# Reading a nanobody interface one trial at a time

## The target and its site

The target is 2-iminobutanoate/2-iminopropanoate deaminase, a bacterial enzyme that helps clear reactive imine and enamine intermediates of metabolism.

Target sequence: MRTFVTQGDGLPVWDSPISHAVVVNDICYLSGQLSIDSAGRHVPGSARQEAARAFDNLFAALAAAGFAREDLTFIDIAFIDLADLPEVNALYIALFAQGRRPARTIYQAAALPYGGRIKVMGVAIRDTAGQATTQA

The binder is a nanobody, numbered sequentially along the chain shown.

Starting binder sequence: QVQLVESGGGLVQAGGTLKLSCAASGSTISIYTMAWYRQAPGKQRELVASIFLSGDTKYADSVKGRFTISKDNAENTLYLRMNSLKPEDTAVYYCKALDYLRRGGEDYWGQGTQVTVSS

The predicted pose of the binder on its target:
Amino acid sequence: MRTFVTQGDGLPVWDSPISHAVVVNDICYLSGQLSIDSAGRHVPGSARQEAARAFDNLFAALAAAGFAREDLTFIDIAFIDLADLPEVNALYIALFAQGRRPARTIYQAAALPYGGRIKVMGVAIRDTAGQATTQA
Amino acid sequence: QVQLVESGGGLVQAGGTLKLSCAASGSTISIYTMAWYRQAPGKQRELVASIFLSGDTKYADSVKGRFTISKDNAENTLYLRMNSLKPEDTAVYYCKALDYLRRGGEDYWGQGTQVTVSS
Repeated sequence: MRTFVTQGDGLPVWDSPISHAVVVNDICYLSGQLSIDSAGRHVPGSARQEAARAFDNLFAALAAAGFAREDLTFIDIAFIDLADLPEVNALYIALFAQGRRPARTIYQAAALPYGGRIKVMGVAIRDTAGQATTQA
Repeated sequence: QVQLVESGGGLVQAGGTLKLSCAASGSTISIYTMAWYRQAPGKQRELVASIFLSGDTKYADSVKGRFTISKDNAENTLYLRMNSLKPEDTAVYYCKALDYLRRGGEDYWGQGTQVTVSS
């Protein structure tokens, strides 16, 4: 059974023909997020500022889907300019614990929606709910 | 797991200013959306202000223009500067870190600091 997440606290206003997330069992497929505020407007800034807002939106979608940041298994980051990678990496390193970072791909795109500098998406997987593991 | 300890509350006359602090330990505040909440006697706890990873802020309408939320990542501390205080601002103020790290949305809360605004 698929669950379609189209709204939630902290998510941008969404009139696009997509869901913020689609959940199939314990797998969460996340739509790409950009530097978009709660009113659905692009907020331009440095690559780090746009990345931070894109990640804020991605994490809000995760929470609305019943997943957590630690469940992120794959992250895709599209850049308009790969020269911005070092400053976005500084944020990225802080967001994910060493030794537990998601698989990741990055690339330079010819354009991004709204003229954005950064777009992030991901896939999250949580452990099977019936195994309430309490590892000591 | 982050521990949060609020300070800076007290008694102040209407029109006055206070600055609340929330010292964090156990984790860095740079990875959380941070917020201040308040609870007046007999009322539900309500959002006062939030600050996101981006540095964006959000304020309750009742405090907009009077209160300023900020953070200092180097000192691992969240602040709330409250200007033009009114008796209606009297409440226990709580610091909160939104924990998107864990399933179920379990958040971290401080113990609270009392703010009392006299007429």

The structures and outcomes below are all computed, not measured: likely, but unverified, predictions from a structural model.

The site is mostly helical. Ala52, Phe55, Phe59, Leu91, Ala94 and Leu95 give it a greasy surface, with Arg53, Asp56, Arg69, Glu70 and Asp71 supplying charge around it. Loop residues, including Phe67, Ala68 and Arg126, lie at one edge.

In the starting model, three binder loops reach this site. In CDR1, Ile31 packs against the target's Ala94, and its backbone hydrogen-bonds to Arg69. In CDR2, Leu53 packs on the target's Asp56 and Phe59, Ser54 hydrogen-bonds to that same Asp56, and the binder's own Asp56 forms a salt bridge with the target's Arg53. In CDR3, Tyr100 and Leu101 lie near Phe59 and Arg69, while Arg103 pairs with Asp71.

## The CDR2 tip and the CDR3 loop

Trial 1 is L53M + L101E, one replacement in each loop. In this model, the pair renders the binder stickier toward the target, so both are carried forward. Leu53 touches the target's Asp56 and Phe59; Met53 keeps those contacts and its backbone hydrogen bond to Asp56, and adds Phe55 and Leu95. Leu101 packs on Arg69, whereas Glu101 shares a backbone hydrogen bond with Glu70. Methionine's long, flexible side chain probably suits the greasy patch, but the trial doesn't separate the two effects.

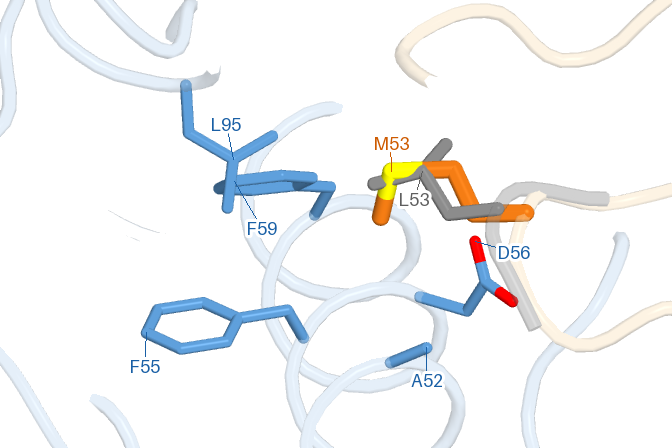
Close-up of L53M, with the old side chain in gray, the new one in orange and target residues, including Phe55, Phe59 and Leu95, in blue. Only one of the repeated predictions is pictured each time, with dashes for its possible hydrogen bonds; the discussion ignores those that don't recur across predictions.

Trial 2 is S54N + R103F, again spanning CDR2 and CDR3. Think of it as a predicted downgrade to binding, and a large one; the working design stays. Ser54 hydrogen-bonds to the target's Asp56, and Arg103 holds a salt bridge with Asp71 while packing along Phe67, Ala68 and Arg126. With both replaced, the model finds no dependable placement for the binder. Phenylalanine has no charge to offer Asp71, a likely part of the problem, though Asn54 may share the blame.

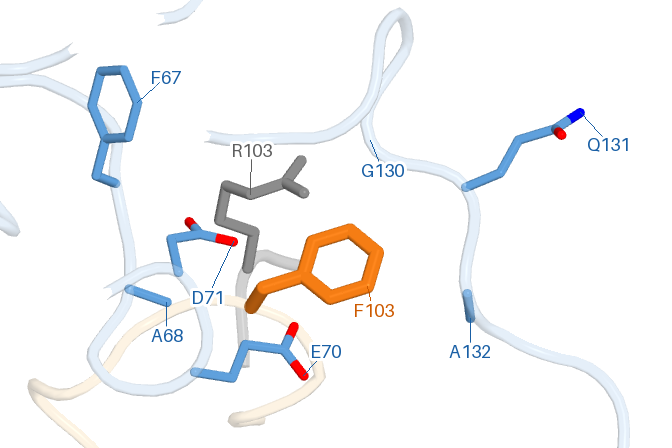
Close-up of R103F, laid onto the earlier design's pose, near the target's Phe67, Ala68, Glu70 and Asp71.

Trial 3 is E101T, alone in CDR3. Against the working design, it is predicted to leave a poorer binder, and Glu101 stays. Thr101 keeps the backbone hydrogen bond with Glu70, and the neighboring Arg102 even gains a salt bridge with that residue. What disappears is a negative charge close to the target's positive Arg69, which may be the cost.

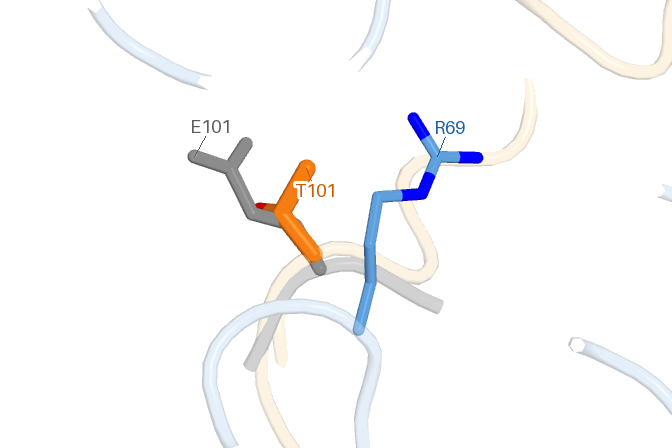
Close-up of E101T beside the target's Arg69.

Trial 4 is M53I + S54N, two adjacent replacements in CDR2. Predicted binding deteriorates sharply versus the working design, which is kept. Met53 spans Phe55, Asp56, Phe59 and Leu95 on the target, and Ser54 sits beside Arg53 and Asp56. The altered loop has no reliable modelled pose. Asparagine is bulkier than serine and may crowd this spot, but the trial cannot separate it from the isoleucine.

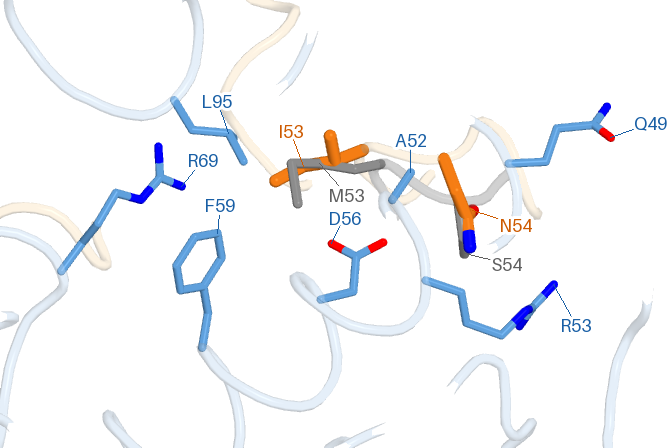
Close-up of M53I + S54N, with target residues including Ala52, Arg53, Asp56 and Phe59.

Trial 5 is M53P + R102Y. In this model, the combination renders the binder much less sticky toward the target, and neither replacement is kept. Met53 contributes both greasy packing and a backbone hydrogen bond to the target's Asp56; Arg102 packs on Glu70. Afterward, the binder's position is no longer predicted with confidence. Proline stiffens the backbone and could disturb that hydrogen bond, though Tyr102 changes at the same time.

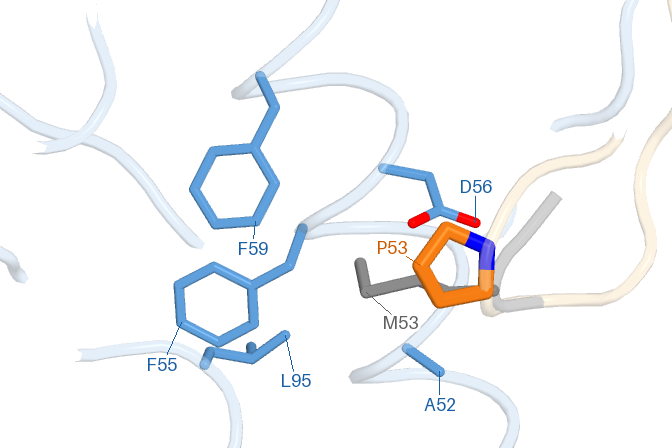
Close-up of M53P, near the target's Phe55, Asp56, Phe59 and Leu95.

Trial 6 is R102K + R103L, side by side in CDR3. Think of the pair as a large predicted downgrade to binding; the working design is unchanged. Arg102 rests on Glu70, and Arg103 pairs with Asp71. The variant yields no trustworthy pose. Lys102 preserves its positive charge but Leu103 doesn't, so the missing partner for Asp71 is the likelier weakness, without being proven so.

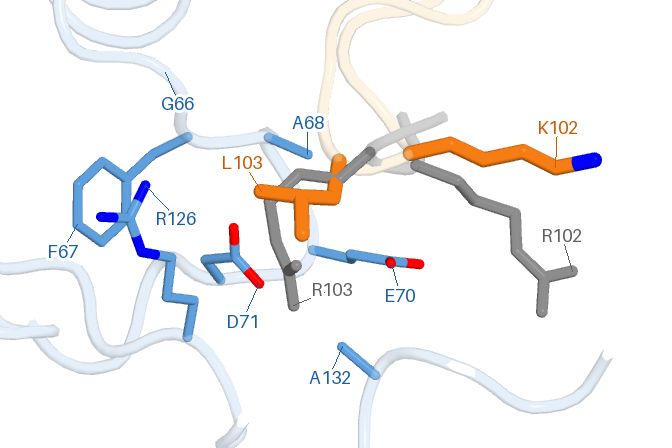
Close-up of R102K + R103L, with target residues including Phe67, Glu70, Asp71 and Arg126.

## Position 100 and its CDR3 neighbors

Trial 7 is Y100R, a single replacement. Against the working design, it is predicted to leave a better binder, and Arg100 is carried forward. In the working design, Tyr100 relies on a backbone hydrogen bond with the target's Arg69. Arg100 keeps it and also packs on Phe59 and Ala60. Nearby, Arg103 gains a backbone hydrogen bond to Glu70, while Ser54 loses its side-chain bond to Asp56. A flexible chain may settle over Phe59 more easily than tyrosine's rigid ring.

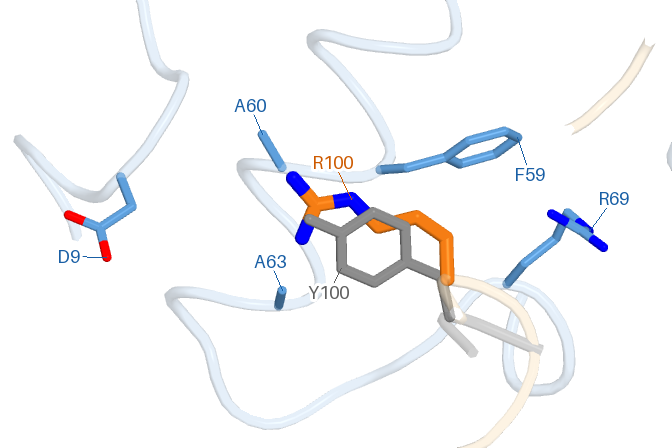
Close-up of Y100R, with target residues including Phe59, Ala60 and Arg69.

Trial 8 is E101T + R103K. Predicted binding falls far below that of the working design, so neither replacement is kept. Glu101 now forms a salt bridge with Arg69, which Thr101 cannot. Arg103 has a salt bridge to Asp71, a backbone hydrogen bond to Glu70 and broad packing; Lys103 retains only a faint touch on Ala68. Positive charge alone is apparently not enough at position 103, although both losses occur together.

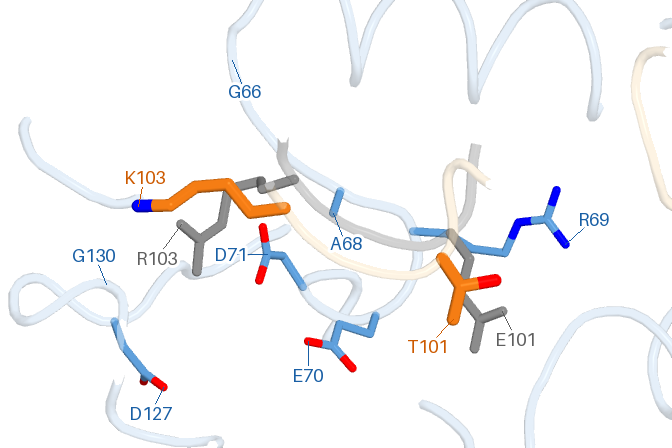
Close-up of E101T + R103K, with target residues including Ala68, Arg69, Glu70 and Asp71.

Trial 9 is G55E + R100Q, joining CDR2 and CDR3. In this model, the pair renders the binder stickier toward the target, and both replacements are carried forward. Neither Gly55 nor Glu55 has a steady contact. Gln100 keeps the packing on Phe59 and the backbone hydrogen bond with Arg69, but gives up Ala60. Ser54 regains its side-chain bond to the target's Asp56, while Arg103 loses Phe67 and Ala68. These mixed contacts don't explain the gain or show which replacement matters.

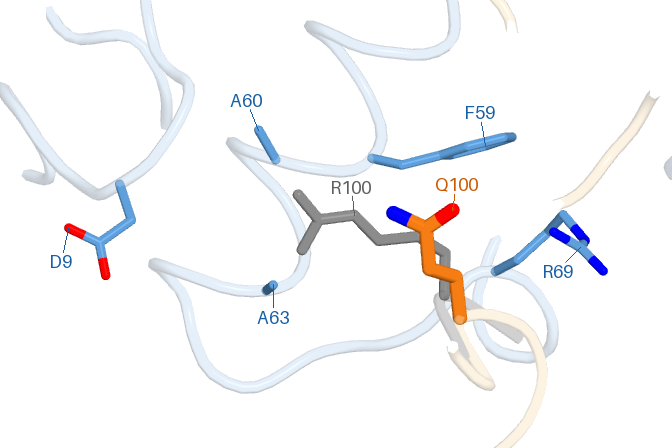
Close-up of R100Q, with target residues including Phe59, Ala60 and Arg69.

## CDR2 and its CDR1 neighbor

Trial 10 is T33V + S54G. Think of it as a predicted upgrade to binding; both replacements join the working design. Thr33 has no steady contact, and Val33 only grazes the target's Asp56. Ser54 loses its side-chain hydrogen bond, yet the backbone of Gly54 bonds to both Arg53 and Asp56, and Phe52 now packs on Asp56. Glycine's small size may let the loop sit close, though Val33 could also contribute.

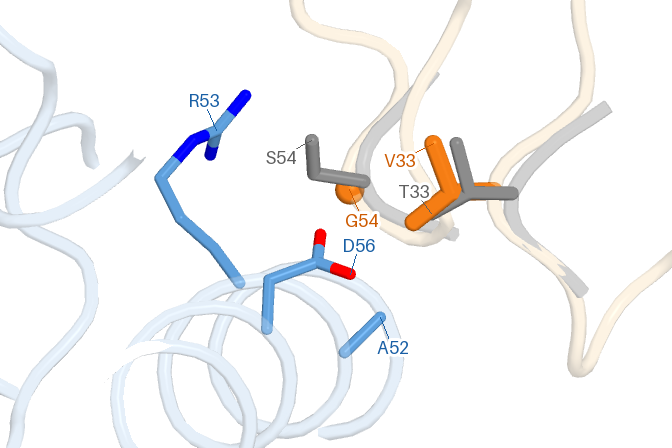
Close-up of T33V + S54G, near the target's Ala52, Arg53 and Asp56.

Trial 11 is E101L, on its own. Against the working design, it is predicted to leave a poorer binder, so Glu101 remains. Leu101 packs on the target's Arg69 and Glu70 and keeps the backbone hydrogen bond with Glu70, but the salt bridge with Arg69 is gone. Greasy contact seems a weak substitute for charge pairing here.

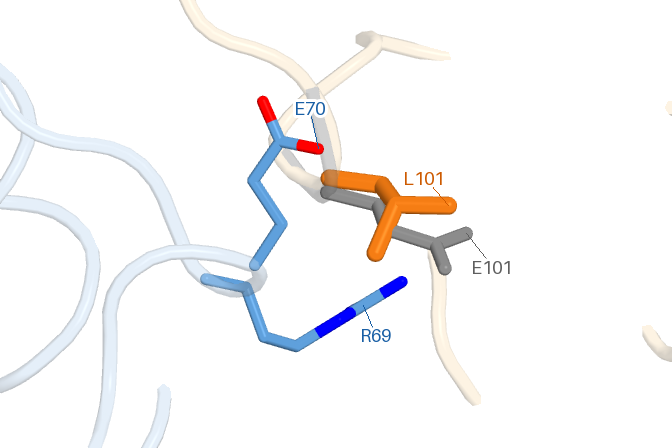
Close-up of E101L beside the target's Arg69 and Glu70.

Trial 12 is D56I + E101L. Predicted binding deteriorates severely versus the working design, which stays as it is. The binder's Asp56 forms a salt bridge with the target's Arg53; Ile56 merely packs on Arg53 and Ala52. Leu101 again lacks the salt bridge to Arg69. The whole pose shifts, and Ile31 loses Ala94 and Leu95. Two lost charge pairs plausibly account for the damage, but their shares remain unknown.

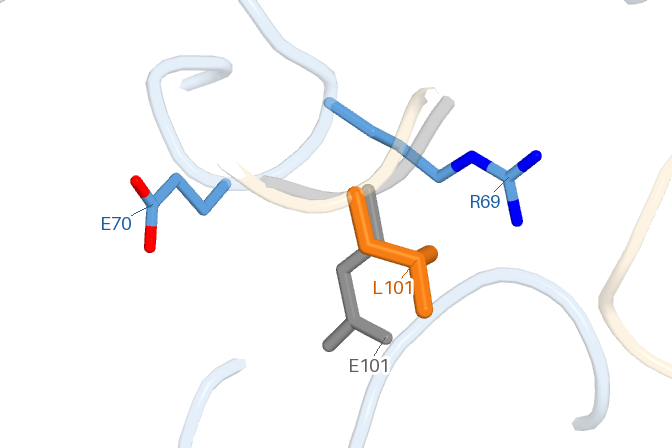
Close-up of E101L in the D56I + E101L variant, beside the target's Arg69 and Glu70.

Trial 13 is F52N, in CDR2. In this model, it renders the binder about as sticky toward the target as before, and Phe52 is retained. Phe52 packs on the target's Asp56; Asn52 packs there too and adds a hydrogen bond. The polar contact may simply offset the loss of the larger aromatic surface.

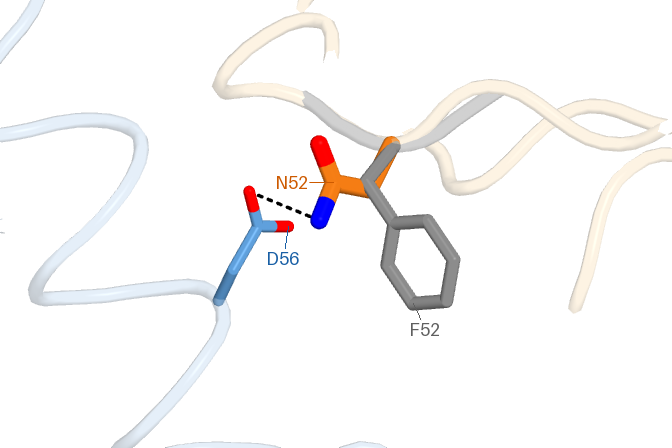
Close-up of F52N beside the target's Asp56.

## CDR1 and the shared greasy patch

Trial 14 is S30W + I31F, both in CDR1. Think of the pair as a predicted downgrade to binding; neither is kept. Ser30 barely reaches Arg48 and Leu91, while Trp30 packs on Arg48 and Ala94. Phe31 holds the same Ala94 and Leu95 contacts as Ile31. The contacts don't explain the loss, though crowding by two large rings is possible.

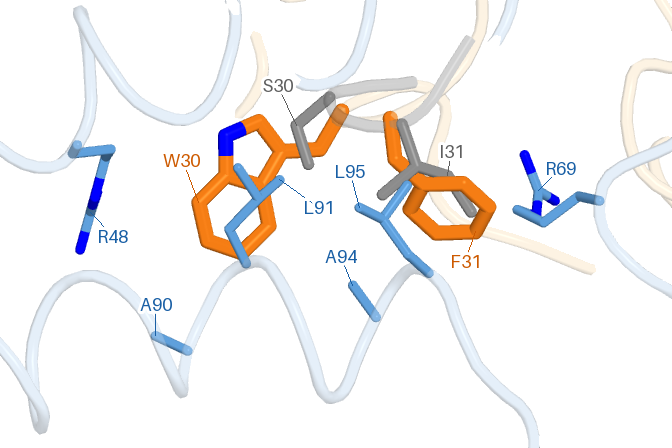
Close-up of S30W + I31F, with target residues including Arg48, Leu91, Ala94 and Leu95.

Trial 15 is T28N + M53F. Against the working design, it is predicted to leave a much poorer binder, and both replacements are dropped. Thr28's slight touch on Ala94 vanishes. Phe53 keeps the backbone hydrogen bond to the target's Asp56 and reaches Ala52 and Leu91, but loses Phe55 and Phe59. Gln100 also loses Phe59. A rigid ring may fit this patch less well than flexible methionine, with Asn28 a lesser suspect.

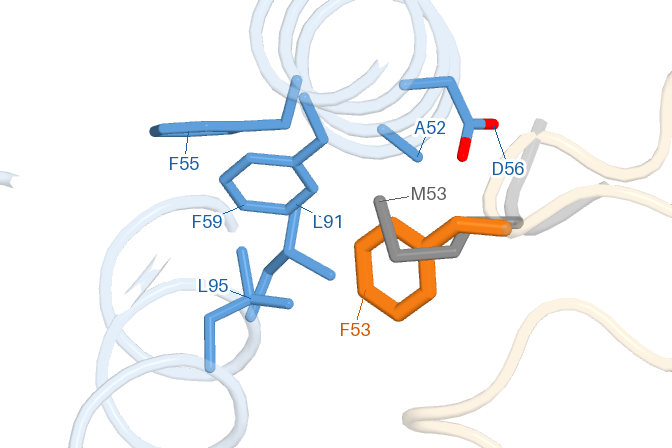
Close-up of M53F, with target residues including Phe55, Phe59, Leu91 and Leu95.

## CDR3 and CDR2 together

Trial 16 is Q100T + R103W. Predicted binding drops far below the working design, which is kept. Gln100 packs on Phe59, and Arg103 pairs with Asp71 and packs on Arg126. With both replaced, the model cannot settle on a pose. Tryptophan has size but no charge for Asp71, a probable weakness, while shorter Thr100 may add to it.

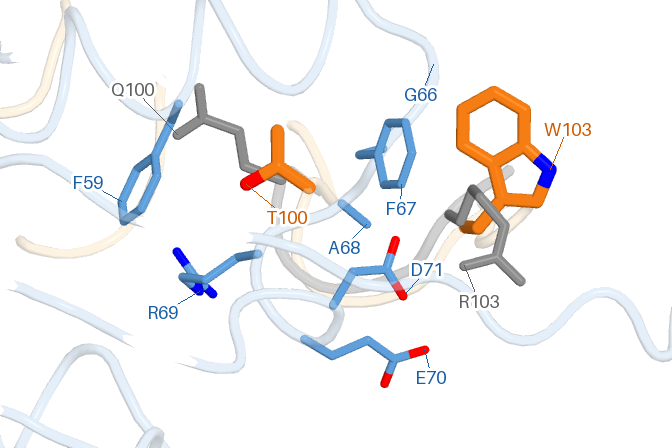
Close-up of Q100T + R103W, with target residues including Phe59, Arg69, Glu70 and Asp71.

Trial 17 is M53I + D56N, both in CDR2. In this model, the pair renders the binder less sticky toward the target, and neither is carried forward. Ile53 keeps the backbone hydrogen bond to the target's Asp56 but loses Phe55 and Leu95. Asn56 barely touches Arg53, where the binder's Asp56 has a salt bridge. The lost charge and the shorter reach are both plausible causes.

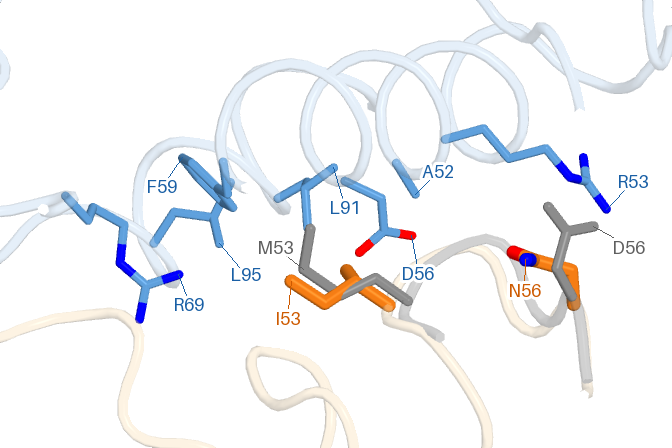
Close-up of M53I + D56N, with target residues including Arg53, Asp56, Phe59 and Leu95.

Trial 18 is M53I + E101T. Think of it as a large predicted downgrade to binding; the working design stands. Ile53 again loses Phe55 and Leu95, and Thr101 packs on Arg69 without a salt bridge. Ile31 gains a backbone hydrogen bond to Arg69, but Gln100 loses Phe59 and Arg103 loses its backbone bond to Glu70. Weaker greasy packing and a missing charge probably both count.

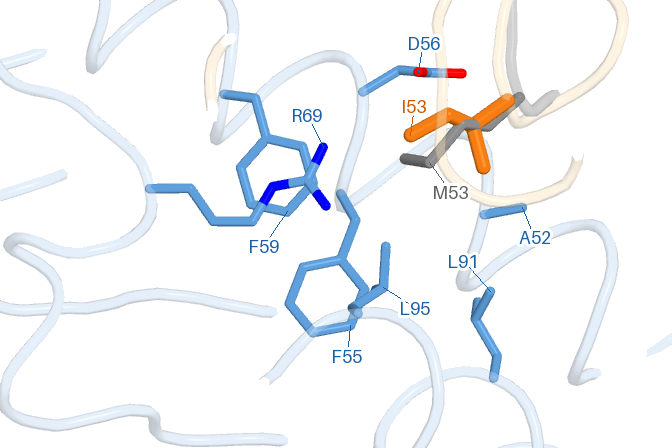
Close-up of M53I, with target residues including Phe55, Asp56, Phe59 and Leu95.

The overall best is therefore the design formed at trial 10, carrying T33V, L53M, S54G, G55E, Y100Q and L101E relative to the start. Its predicted improvement over the start is large.

Final binder sequence: QVQLVESGGGLVQAGGTLKLSCAASGSTISIYVMAWYRQAPGKQRELVASIFMGEDTKYADSVKGRFTISKDNAENTLYLRMNSLKPEDTAVYYCKALDQERRGGEDYWGQGTQVTVSS

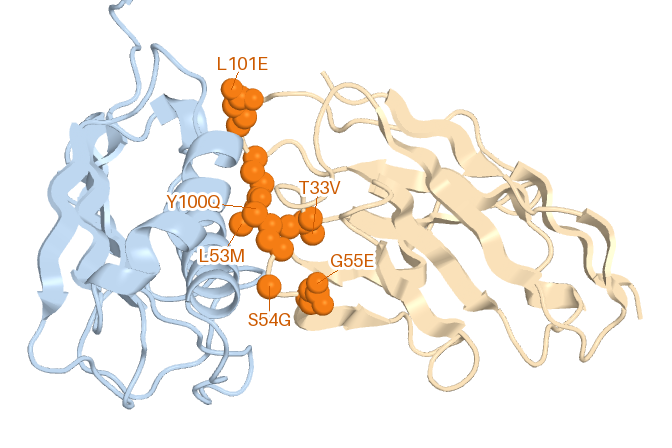
The whole final complex, with the target in pale blue, the binder in pale orange and the side chains that differ from the start as orange spheres.

## What this target wants from a binder

The predictions favor a binder that joins greasy packing to well-placed charge. Position 53 wants a long, flexible, greasy side chain over Phe55, Phe59 and Leu95; isoleucine, phenylalanine and proline all appear in losing combinations, though never alone. Next to it, position 54 seems to want something small, with glycine in a winning pair and asparagine in two losing ones.

Charge matters on both sides of that patch. Position 101 favors glutamate facing Arg69, the best-supported lesson, since threonine and leucine each do worse alone. Position 103 appears to need arginine for Asp71, and position 56 aspartate for Arg53, but their replacements were tested only in company.

Position 100 favors a flexible polar chain near Phe59: arginine beats tyrosine alone, while glutamine's further gain is shared with Glu55. Position 31 does well with isoleucine against Ala94 and Leu95, and position 52 tolerates either phenylalanine or asparagine. The main things to avoid are uncharged residues at the charge-pairing positions and added bulk that brings contact without predicted benefit.